Mutational analysis of a minibinder against a Stenotrophomonas cyclic nucleotide-binding domain

A protein surface that mixes charged side chains, hydrophobic groups and polar backbone poses a problem of compensation: a binder must displace water from it and repay each buried polar group with a suitable partner. The site considered here, on a cyclic nucleotide-binding domain-containing protein from Stenotrophomonas, presents such a mixture across strands, helices and loops.

The target sequence is: MKPSITYLHLLRHTPFFASLSTAQLRHAIDHSREWEVAAGTPLLGTATAEGRDDYWVLLDGGWELRYRGQVLRSGHADPGTWFSTTQLGPEPFELVTNAHSYVMQIPAQDMDAMLAQGFDFTARMDAGRALYQRLRDGTRPLTP

The starting minibinder, of 66 residues, is: MKQLVFVRFGRGDEIAARFEYDPEKGVLEVVVQSPEGVERFELNLDLKRFTLEEARRILRELKRRR

Predicted complex (target, then binder):
Amino acid sequence: MKPSITYLHLLRHTPFFASLSTAQLRHAIDHSREWEVAAGTPLLGTATAEGRDDYWVLLDGGWELRYRGQVLRSGHADPGTWFSTTQLGPEPFELVTNAHSYVMQIPAQDMDAMLAQGFDFTARMDAGRALYQRLRDGTRPLTP
Amino acid sequence: MKQLVFVRFGRGDEIAARFEYDPEKGVLEVVVQSPEGVERFELNLDLKRFTLEEARRILRELKRRR
Repeated sequence: MKPSITYLHLLRHTPFFASLSTAQLRHAIDHSREWEVAAGTPLLGTATAEGRDDYWVLLDGGWELRYRGQVLRSGHADPGTWFSTTQLGPEPFELVTNAHSYVMQIPAQDMDAMLAQGFDFTARMDAGRALYQRLRDGTRPLTP
Repeated sequence: MKQLVFVRFGRGDEIAARFEYDPEKGVLEVVVQSPEGVERFELNLDLKRFTLEEARRILRELKRRR
């Protein structure tokens, strides 16, 4: 049994990984879990204990972050194409797909190691951090 | 309608798993492919919806038994 699409090819076409070499892409694949899920699949939420600090990257499809009574919808080219619970306050949340999606789950320690080795996620991570900071601070949602 | 979840593991774990949950029947079908071969089984689960947390829990139990 194999996935519907090869992950190396998928990552090469995912904006989050646009700056990485082929060797770096293979490293990311080797240090992560890849999920292919139907729309409406909960990925993680407030009750999640294992891997709570992991980084999630939307490779293709779409998802919604439900937090503080707001719904933030993102596609794989948007600032919200990645997510970590470290970006949220203590309030309840849920991350749920809204389309057939391919997502990558990167353990926090492996993401930290890649950053220390010079893997460049800066532009995409900075854009996401800015988005989540507005959400934490109670700034108006980006979409109505 | 049935929920489909497929997962592939990196980091030296050459395991792929397919989960198909039927909320009307309360039945989860699991197919696991590993270097040891293919394993297929069903679980009776009364869930509102199947989540990745449930999938991870099941995979941890399978690894423990191997």

All structures and effects on binding are computational judgements drawn from a predicted interface, and none has been measured. Each design is made from, and compared with, the best one so far, called the template. The first template is the starting minibinder, which cannot be placed on the target with confidence.

The first design carries L52P, in the binder's helix, and is a poorer predicted binder. Neither version has a reliable pose, so contacts cannot explain the difference.

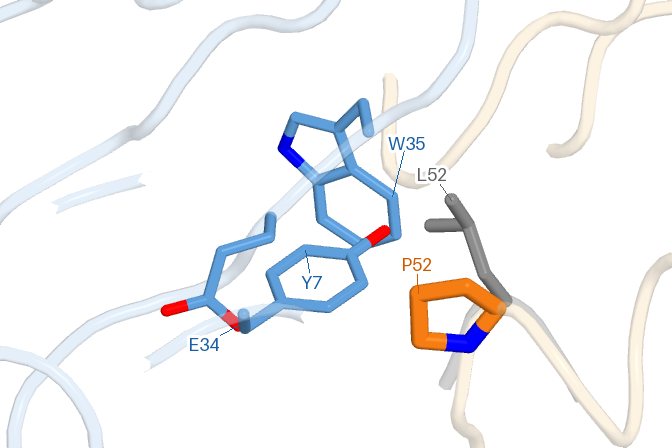
L52P near target Tyr7, Glu34 and Trp35, with the old binder laid onto the new pose; in close-ups the old side chain is gray, the new one orange and target residues blue. Throughout, dashed lines are the polar contacts of just the one model drawn; some don't hold up in repeat predictions, and the text doesn't count them.

Combining F6R and V7M in the first strand with T51S in a loop gives a far better predicted binder. A defined pose emerges, in which binder Arg6 meets target Glu36 through a backbone hydrogen bond, packing and a salt bridge. Binder Met7 lies against target Trp35, and binder Ser51 against target Pro42. This suggests strand pairing supported by complementary side chains, although no mutation can be credited individually. All three are carried forward in the new template.

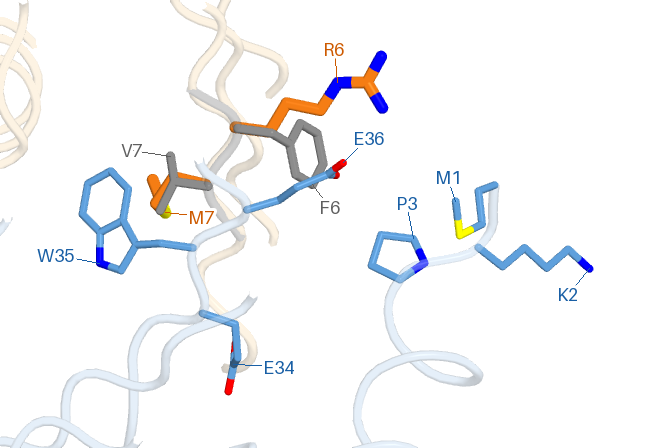
F6R and V7M with target Met1, Lys2, Pro3, Glu34, Trp35 and Glu36.

F50L, in the loop before the helix, is predicted to be severely damaging. Binder Phe50 only grazes target Thr41 and Pro42, yet with leucine the pose becomes uncertain. Such slight contact does not explain the loss; the ring may instead support the binder's own structure.

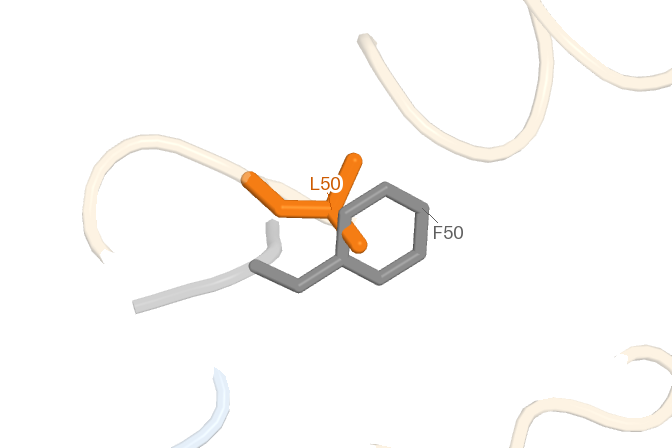
F50L, with no target residue close enough to be drawn.

The design with I15V, L52P and R60E is a far poorer predicted binder. Binder Leu52 nestles against target Trp35, Leu43 and Trp56 and forms a backbone hydrogen bond with target Pro42. Proline, which has no amide hydrogen, loses that bond and the Trp56 contact. Reversing the charge of binder Arg60 removes its salt bridge to target Glu50, while binder position 15 has no steady contact in either form. Both helix mutations are plausible causes.

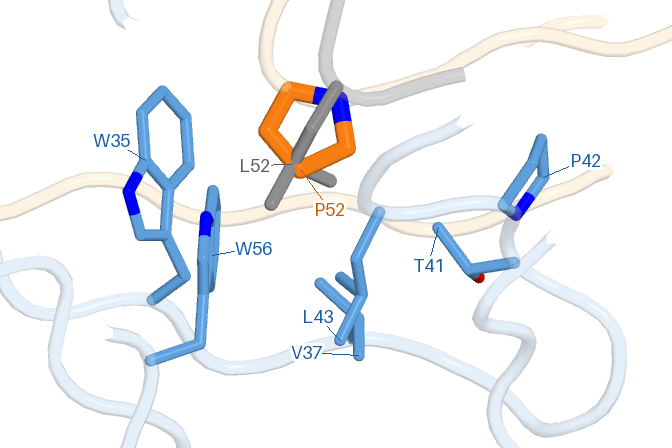
L52P with target Trp35, Val37, Thr41, Pro42, Leu43 and Trp56.

E14R, in the second strand, is predicted to be tolerated, with no clear gain, and is not kept. Neither side chain steadily touches the target. Elsewhere, binder Asp13 gains a salt bridge to target Arg33, binder Arg49 trades target Gly40 for a salt bridge to Glu94, and binder Ala55 leaves target Trp35. These shifts may roughly cancel.

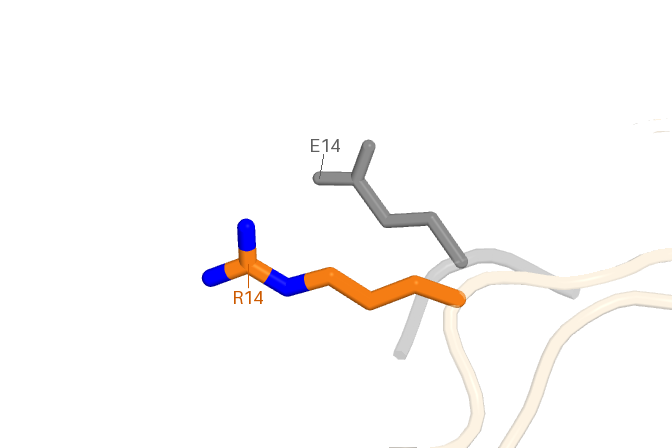
E14R, with no target residue near enough to show.

With F50V, the design is a much poorer predicted binder. The light contact of binder Phe50 with target Thr41 and Pro42 gives way to an unresolved pose. Valine, like leucine, may be unable to fill a structural role of the ring.

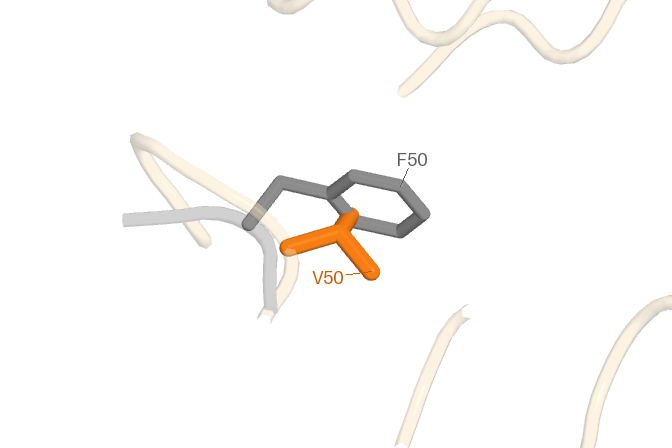
F50V, with the variant laid onto the template's pose and no target residue close enough to be drawn.

Together, L4T, R6Y and F50L are predicted to be strongly damaging. Binder positions 4 and 6 keep their backbone bonds to target Ala38 and Glu36, but tyrosine gives up the Glu36 salt bridge while adding contact with target Met1. The binder's helix also loses some packing against target Trp35 and Glu50. F50L is a likely contributor, given its effect alone, although here a pose survives.

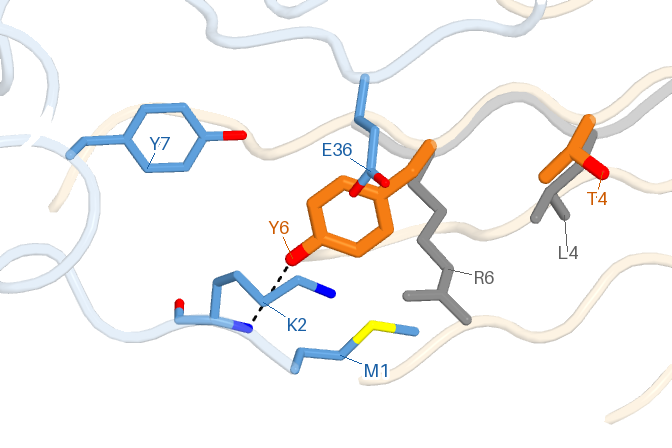
R6Y and L4T with target Met1, Lys2, Tyr7 and Glu36.

F50M yields a far poorer predicted binder, which can no longer be placed reliably. Neither branched nor flexible hydrophobic side chains replace binder Phe50, which suggests a need for its size or aromatic shape that its marginal target contacts do not reveal.

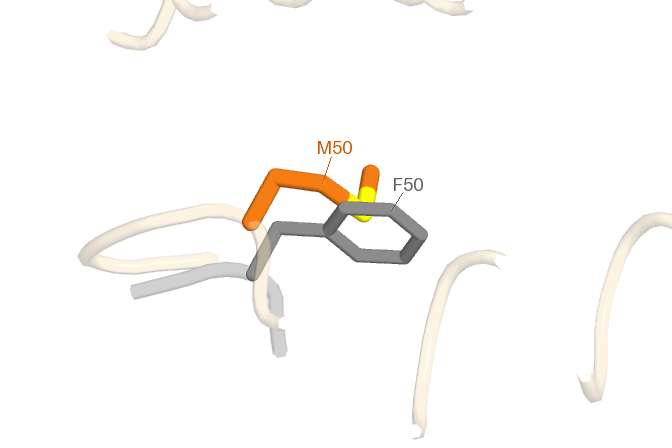
F50M, with no target residue within drawing distance.

R11L, in the loop after the first strand, is predicted to be highly damaging. Binder Arg11 rests against target Asp30, whereas the leucine variant has no dependable pose. A long, positive side chain probably suits this acidic neighbour better than a hydrocarbon does, though no salt bridge between them is modelled.

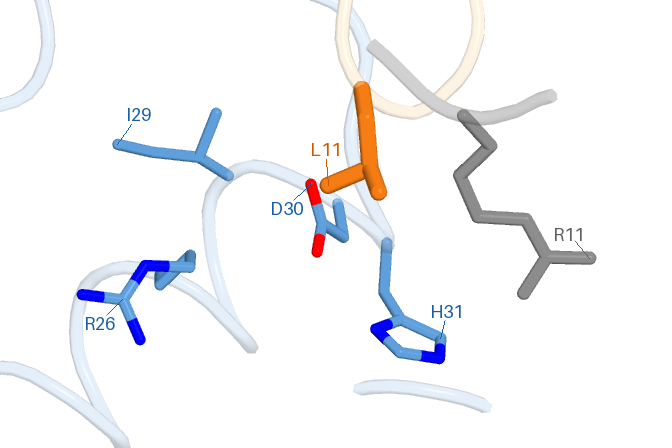
R11L, with the variant laid onto the template's pose, near target Arg26, Ile29, Asp30 and His31.

L52I leaves predicted binding about the same and is not carried forward. Isoleucine keeps the backbone bond to target Pro42 and the packing against target Trp35, Leu43 and Trp56. It also reaches target Val37, while binder Arg8 loses touch with target Pro3. This hydrophobic patch appears to accept either isomer.

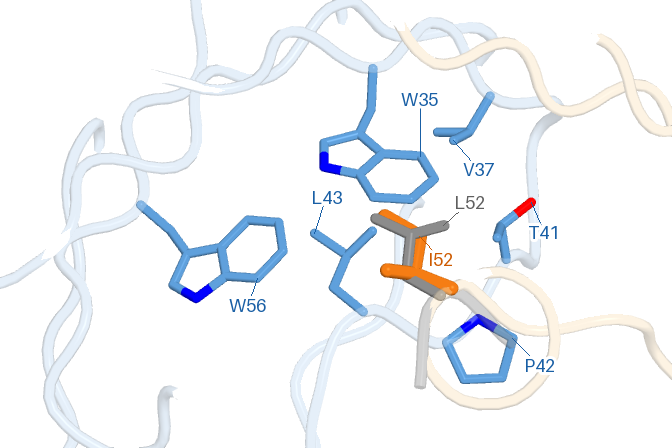
L52I with target Trp35, Val37, Thr41, Pro42, Leu43 and Trp56.

The design bearing V5I, R6Y and M7V is a much poorer predicted binder. In the template, these consecutive binder residues cover target Trp35, Glu36 and Val37; after mutation, no pose is trustworthy. Losing the arginine's charge and the methionine's reach could both matter, but the three effects cannot be separated.

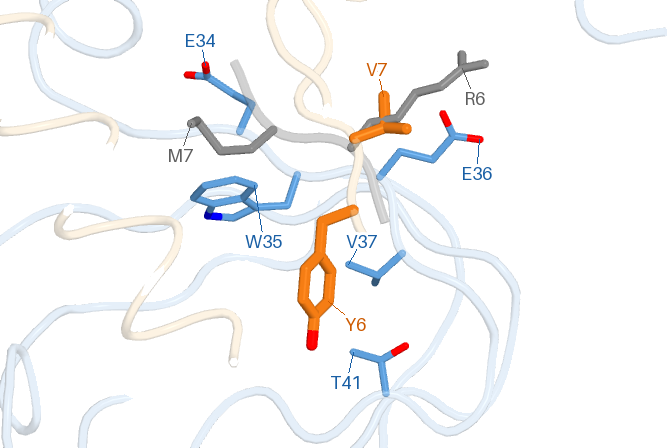
R6Y and M7V with target Glu34, Trp35, Glu36, Val37 and Thr41.

F9E, in the first strand, is predicted to be highly advantageous. Binder Phe9 simply lies against target Arg33, whereas glutamate keeps that contact and adds a salt bridge. Next to it, binder Arg8 gains packing against target Ile29 and hydrogen bonds to the backbone of target Ile29 and Ser32. These gains seem to outweigh the packing lost by binder Arg6 and Glu53 against target Glu36 and Thr48, respectively. This design becomes the template.

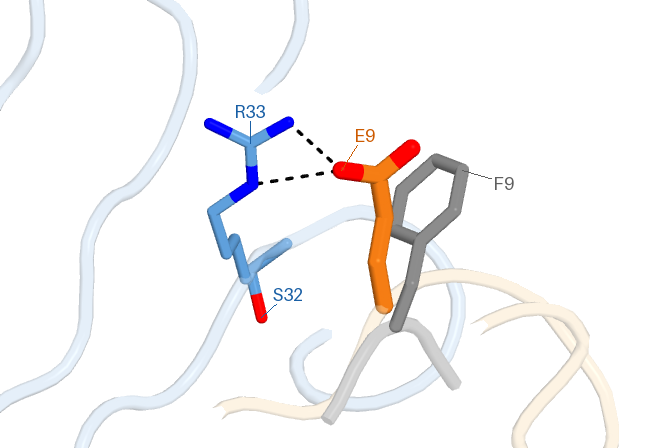
F9E with target Ser32 and Arg33.

Introducing R49Q, E53A and R60K produces a far poorer predicted binder. Binder Gln49 still bonds to the backbone of target Gly40, and binder Lys60 still pairs with target Glu50, but alanine cannot keep the hydrogen bond from binder Glu53 to target Thr48. Binder Arg8 and Asp13 also lose some contacts, so the cost may be spread across the interface.

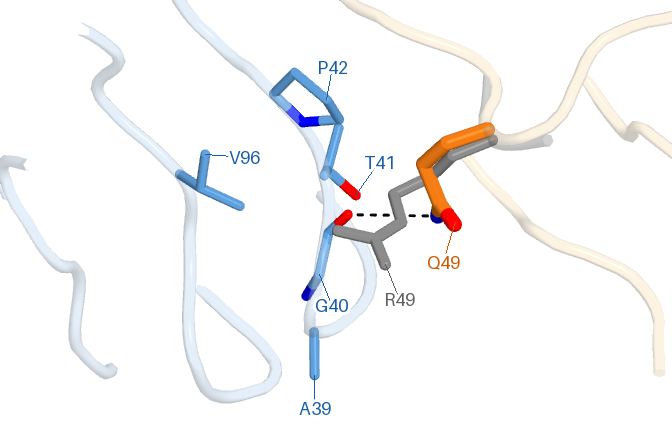
R49Q with target Ala39, Gly40, Thr41, Pro42 and Val96.

L4P is predicted to be severely damaging. The backbone hydrogen bond between binder Leu4 and target Ala38 is replaced by simple packing, and binder Arg8 loses its hold on target Ile29 and Ser32. Proline fits poorly in a paired strand, and the disturbance appears to travel along it.

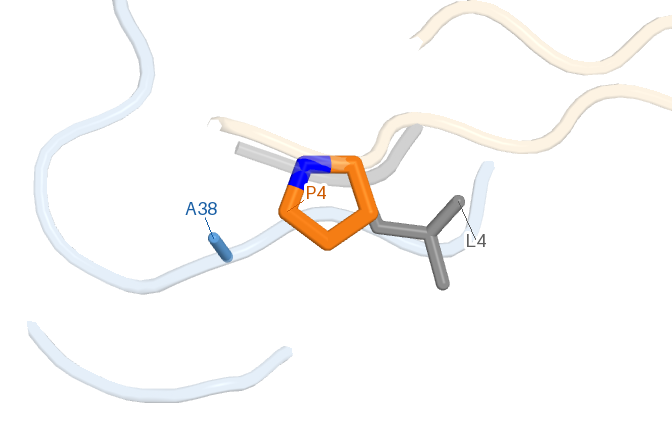
L4P with target Ala38.

With R8K, R11H and R49E, the design is a far poorer predicted binder. Binder Lys8 keeps the backbone pairing with target Glu34 but loses the salt bridge to it and the bonds to target Ile29 and Ser32, plausibly because lysine lacks arginine's spread of hydrogen-bond donors. Binder Glu49 loses target Gly40 and sits near the like charge of target Glu94, while binder Asp13 releases target Pro3 and Ser4. A new backbone bond between binder His11 and target Asp30 apparently cannot compensate.

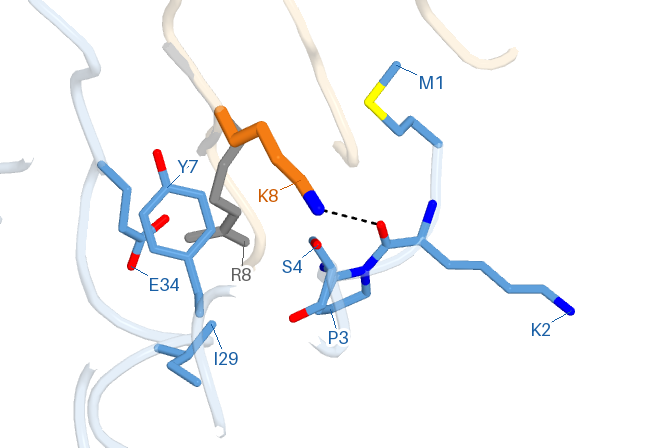
R8K with target Met1, Lys2, Pro3, Ser4, Tyr7, Ile29 and Glu34.

V5W is predicted to be strongly damaging. Binder Val5 fits against target Trp35 and Val37, and tryptophan leaves the complex without a convincing pose. The indole is probably too bulky for this space.

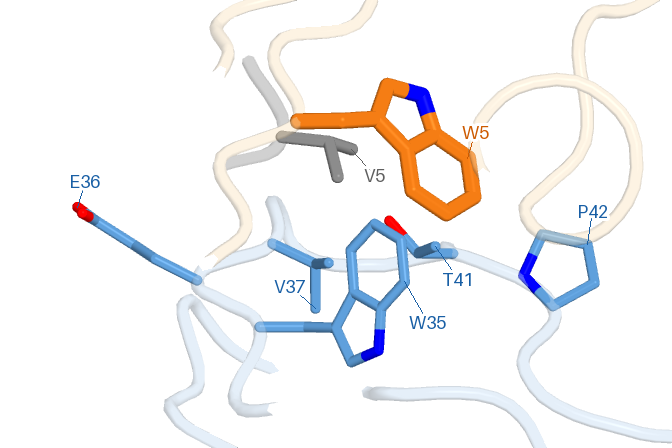
V5W with target Trp35, Glu36, Val37, Thr41 and Pro42.

E53R, in the helix, makes a poorer predicted binder. The hydrogen bond from binder Glu53 to target Thr48 gives way to glancing contact with target Leu43, Ala47 and Thr48. Binder Arg11 gains a bond to target His31, but binder Arg8 loses target Ile29 and Ser32, so the cost may be partly indirect.

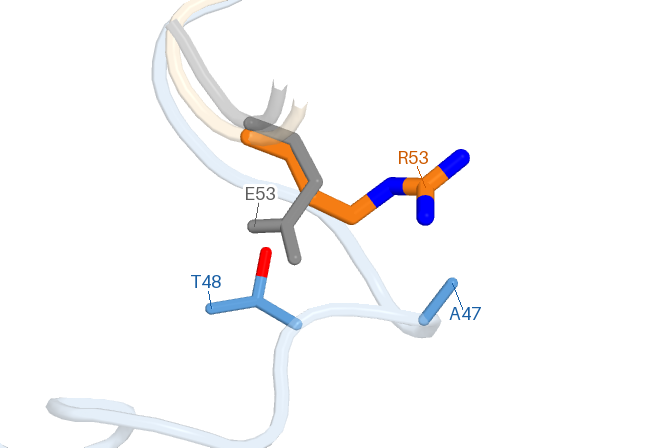
E53R with target Ala47 and Thr48.

The combination of L4M, R49I and L59F is predicted to be damaging. Binder Met4 touches target Glu36 but lacks the backbone bond to target Ala38, and binder Ile49 keeps target Pro42 but loses the bond to target Gly40. Binder Phe59 packs more closely against target Arg33, and binder Arg11 leaves target Asp30 for a salt bridge to Asp110. The lost hydrogen bonds, including that from binder Arg8 to target Ser32, may outweigh these gains.

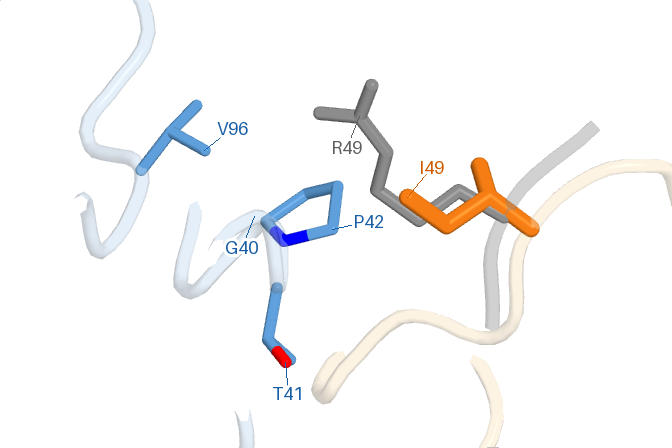
R49I with target Gly40, Thr41, Pro42 and Val96.

The best design overall carries F6R, V7M, F9E and T51S. It is a far better predicted binder than the start, and its interface is modelled with confidence.

Its sequence is: MKQLVRMREGRGDEIAARFEYDPEKGVLEVVVQSPEGVERFELNLDLKRFSLEEARRILRELKRRR

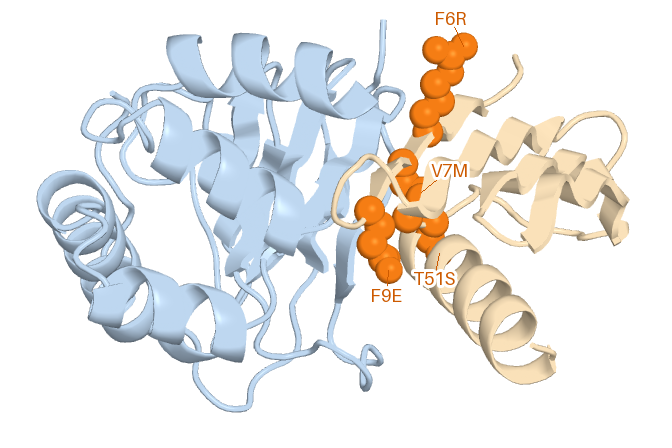
The final complex, with the target pale blue, the binder pale orange and the side chains that differ from the start as orange spheres.

The predictions favor a binder whose first strand pairs with the target, joining the backbone of binder positions 4, 6 and 8 to target Ala38, Glu36 and Glu34. Between these, a compact valine at position 5 and a methionine at position 7 cover target Trp35. The clearest single gain is glutamate at binder position 9, opposite target Arg33. Arginine is favored at binder position 8, where it reaches target Glu34 and nearby backbone, and at position 11, beside target Asp30. Binder Arg6, Met7 and Ser51 are supported only as a group, and Arg6 retains just its backbone bond in the final model.

On the helical side, the predictions favor leucine or isoleucine at binder position 52, against target Trp35, Leu43 and Trp56, along with glutamate at 53 for target Thr48 and phenylalanine at 50 despite its slight contact. Less directly, they support a positive side chain at binder position 60 for target Glu50 and a hydrogen-bond donor at 49 for target Gly40. In the binder, they disfavor proline at 4 or 52, tryptophan at 5, leucine at 11, aliphatic replacements at 50, arginine at 53 and, on the evidence of combined mutations alone, negative charge at 49 or 60.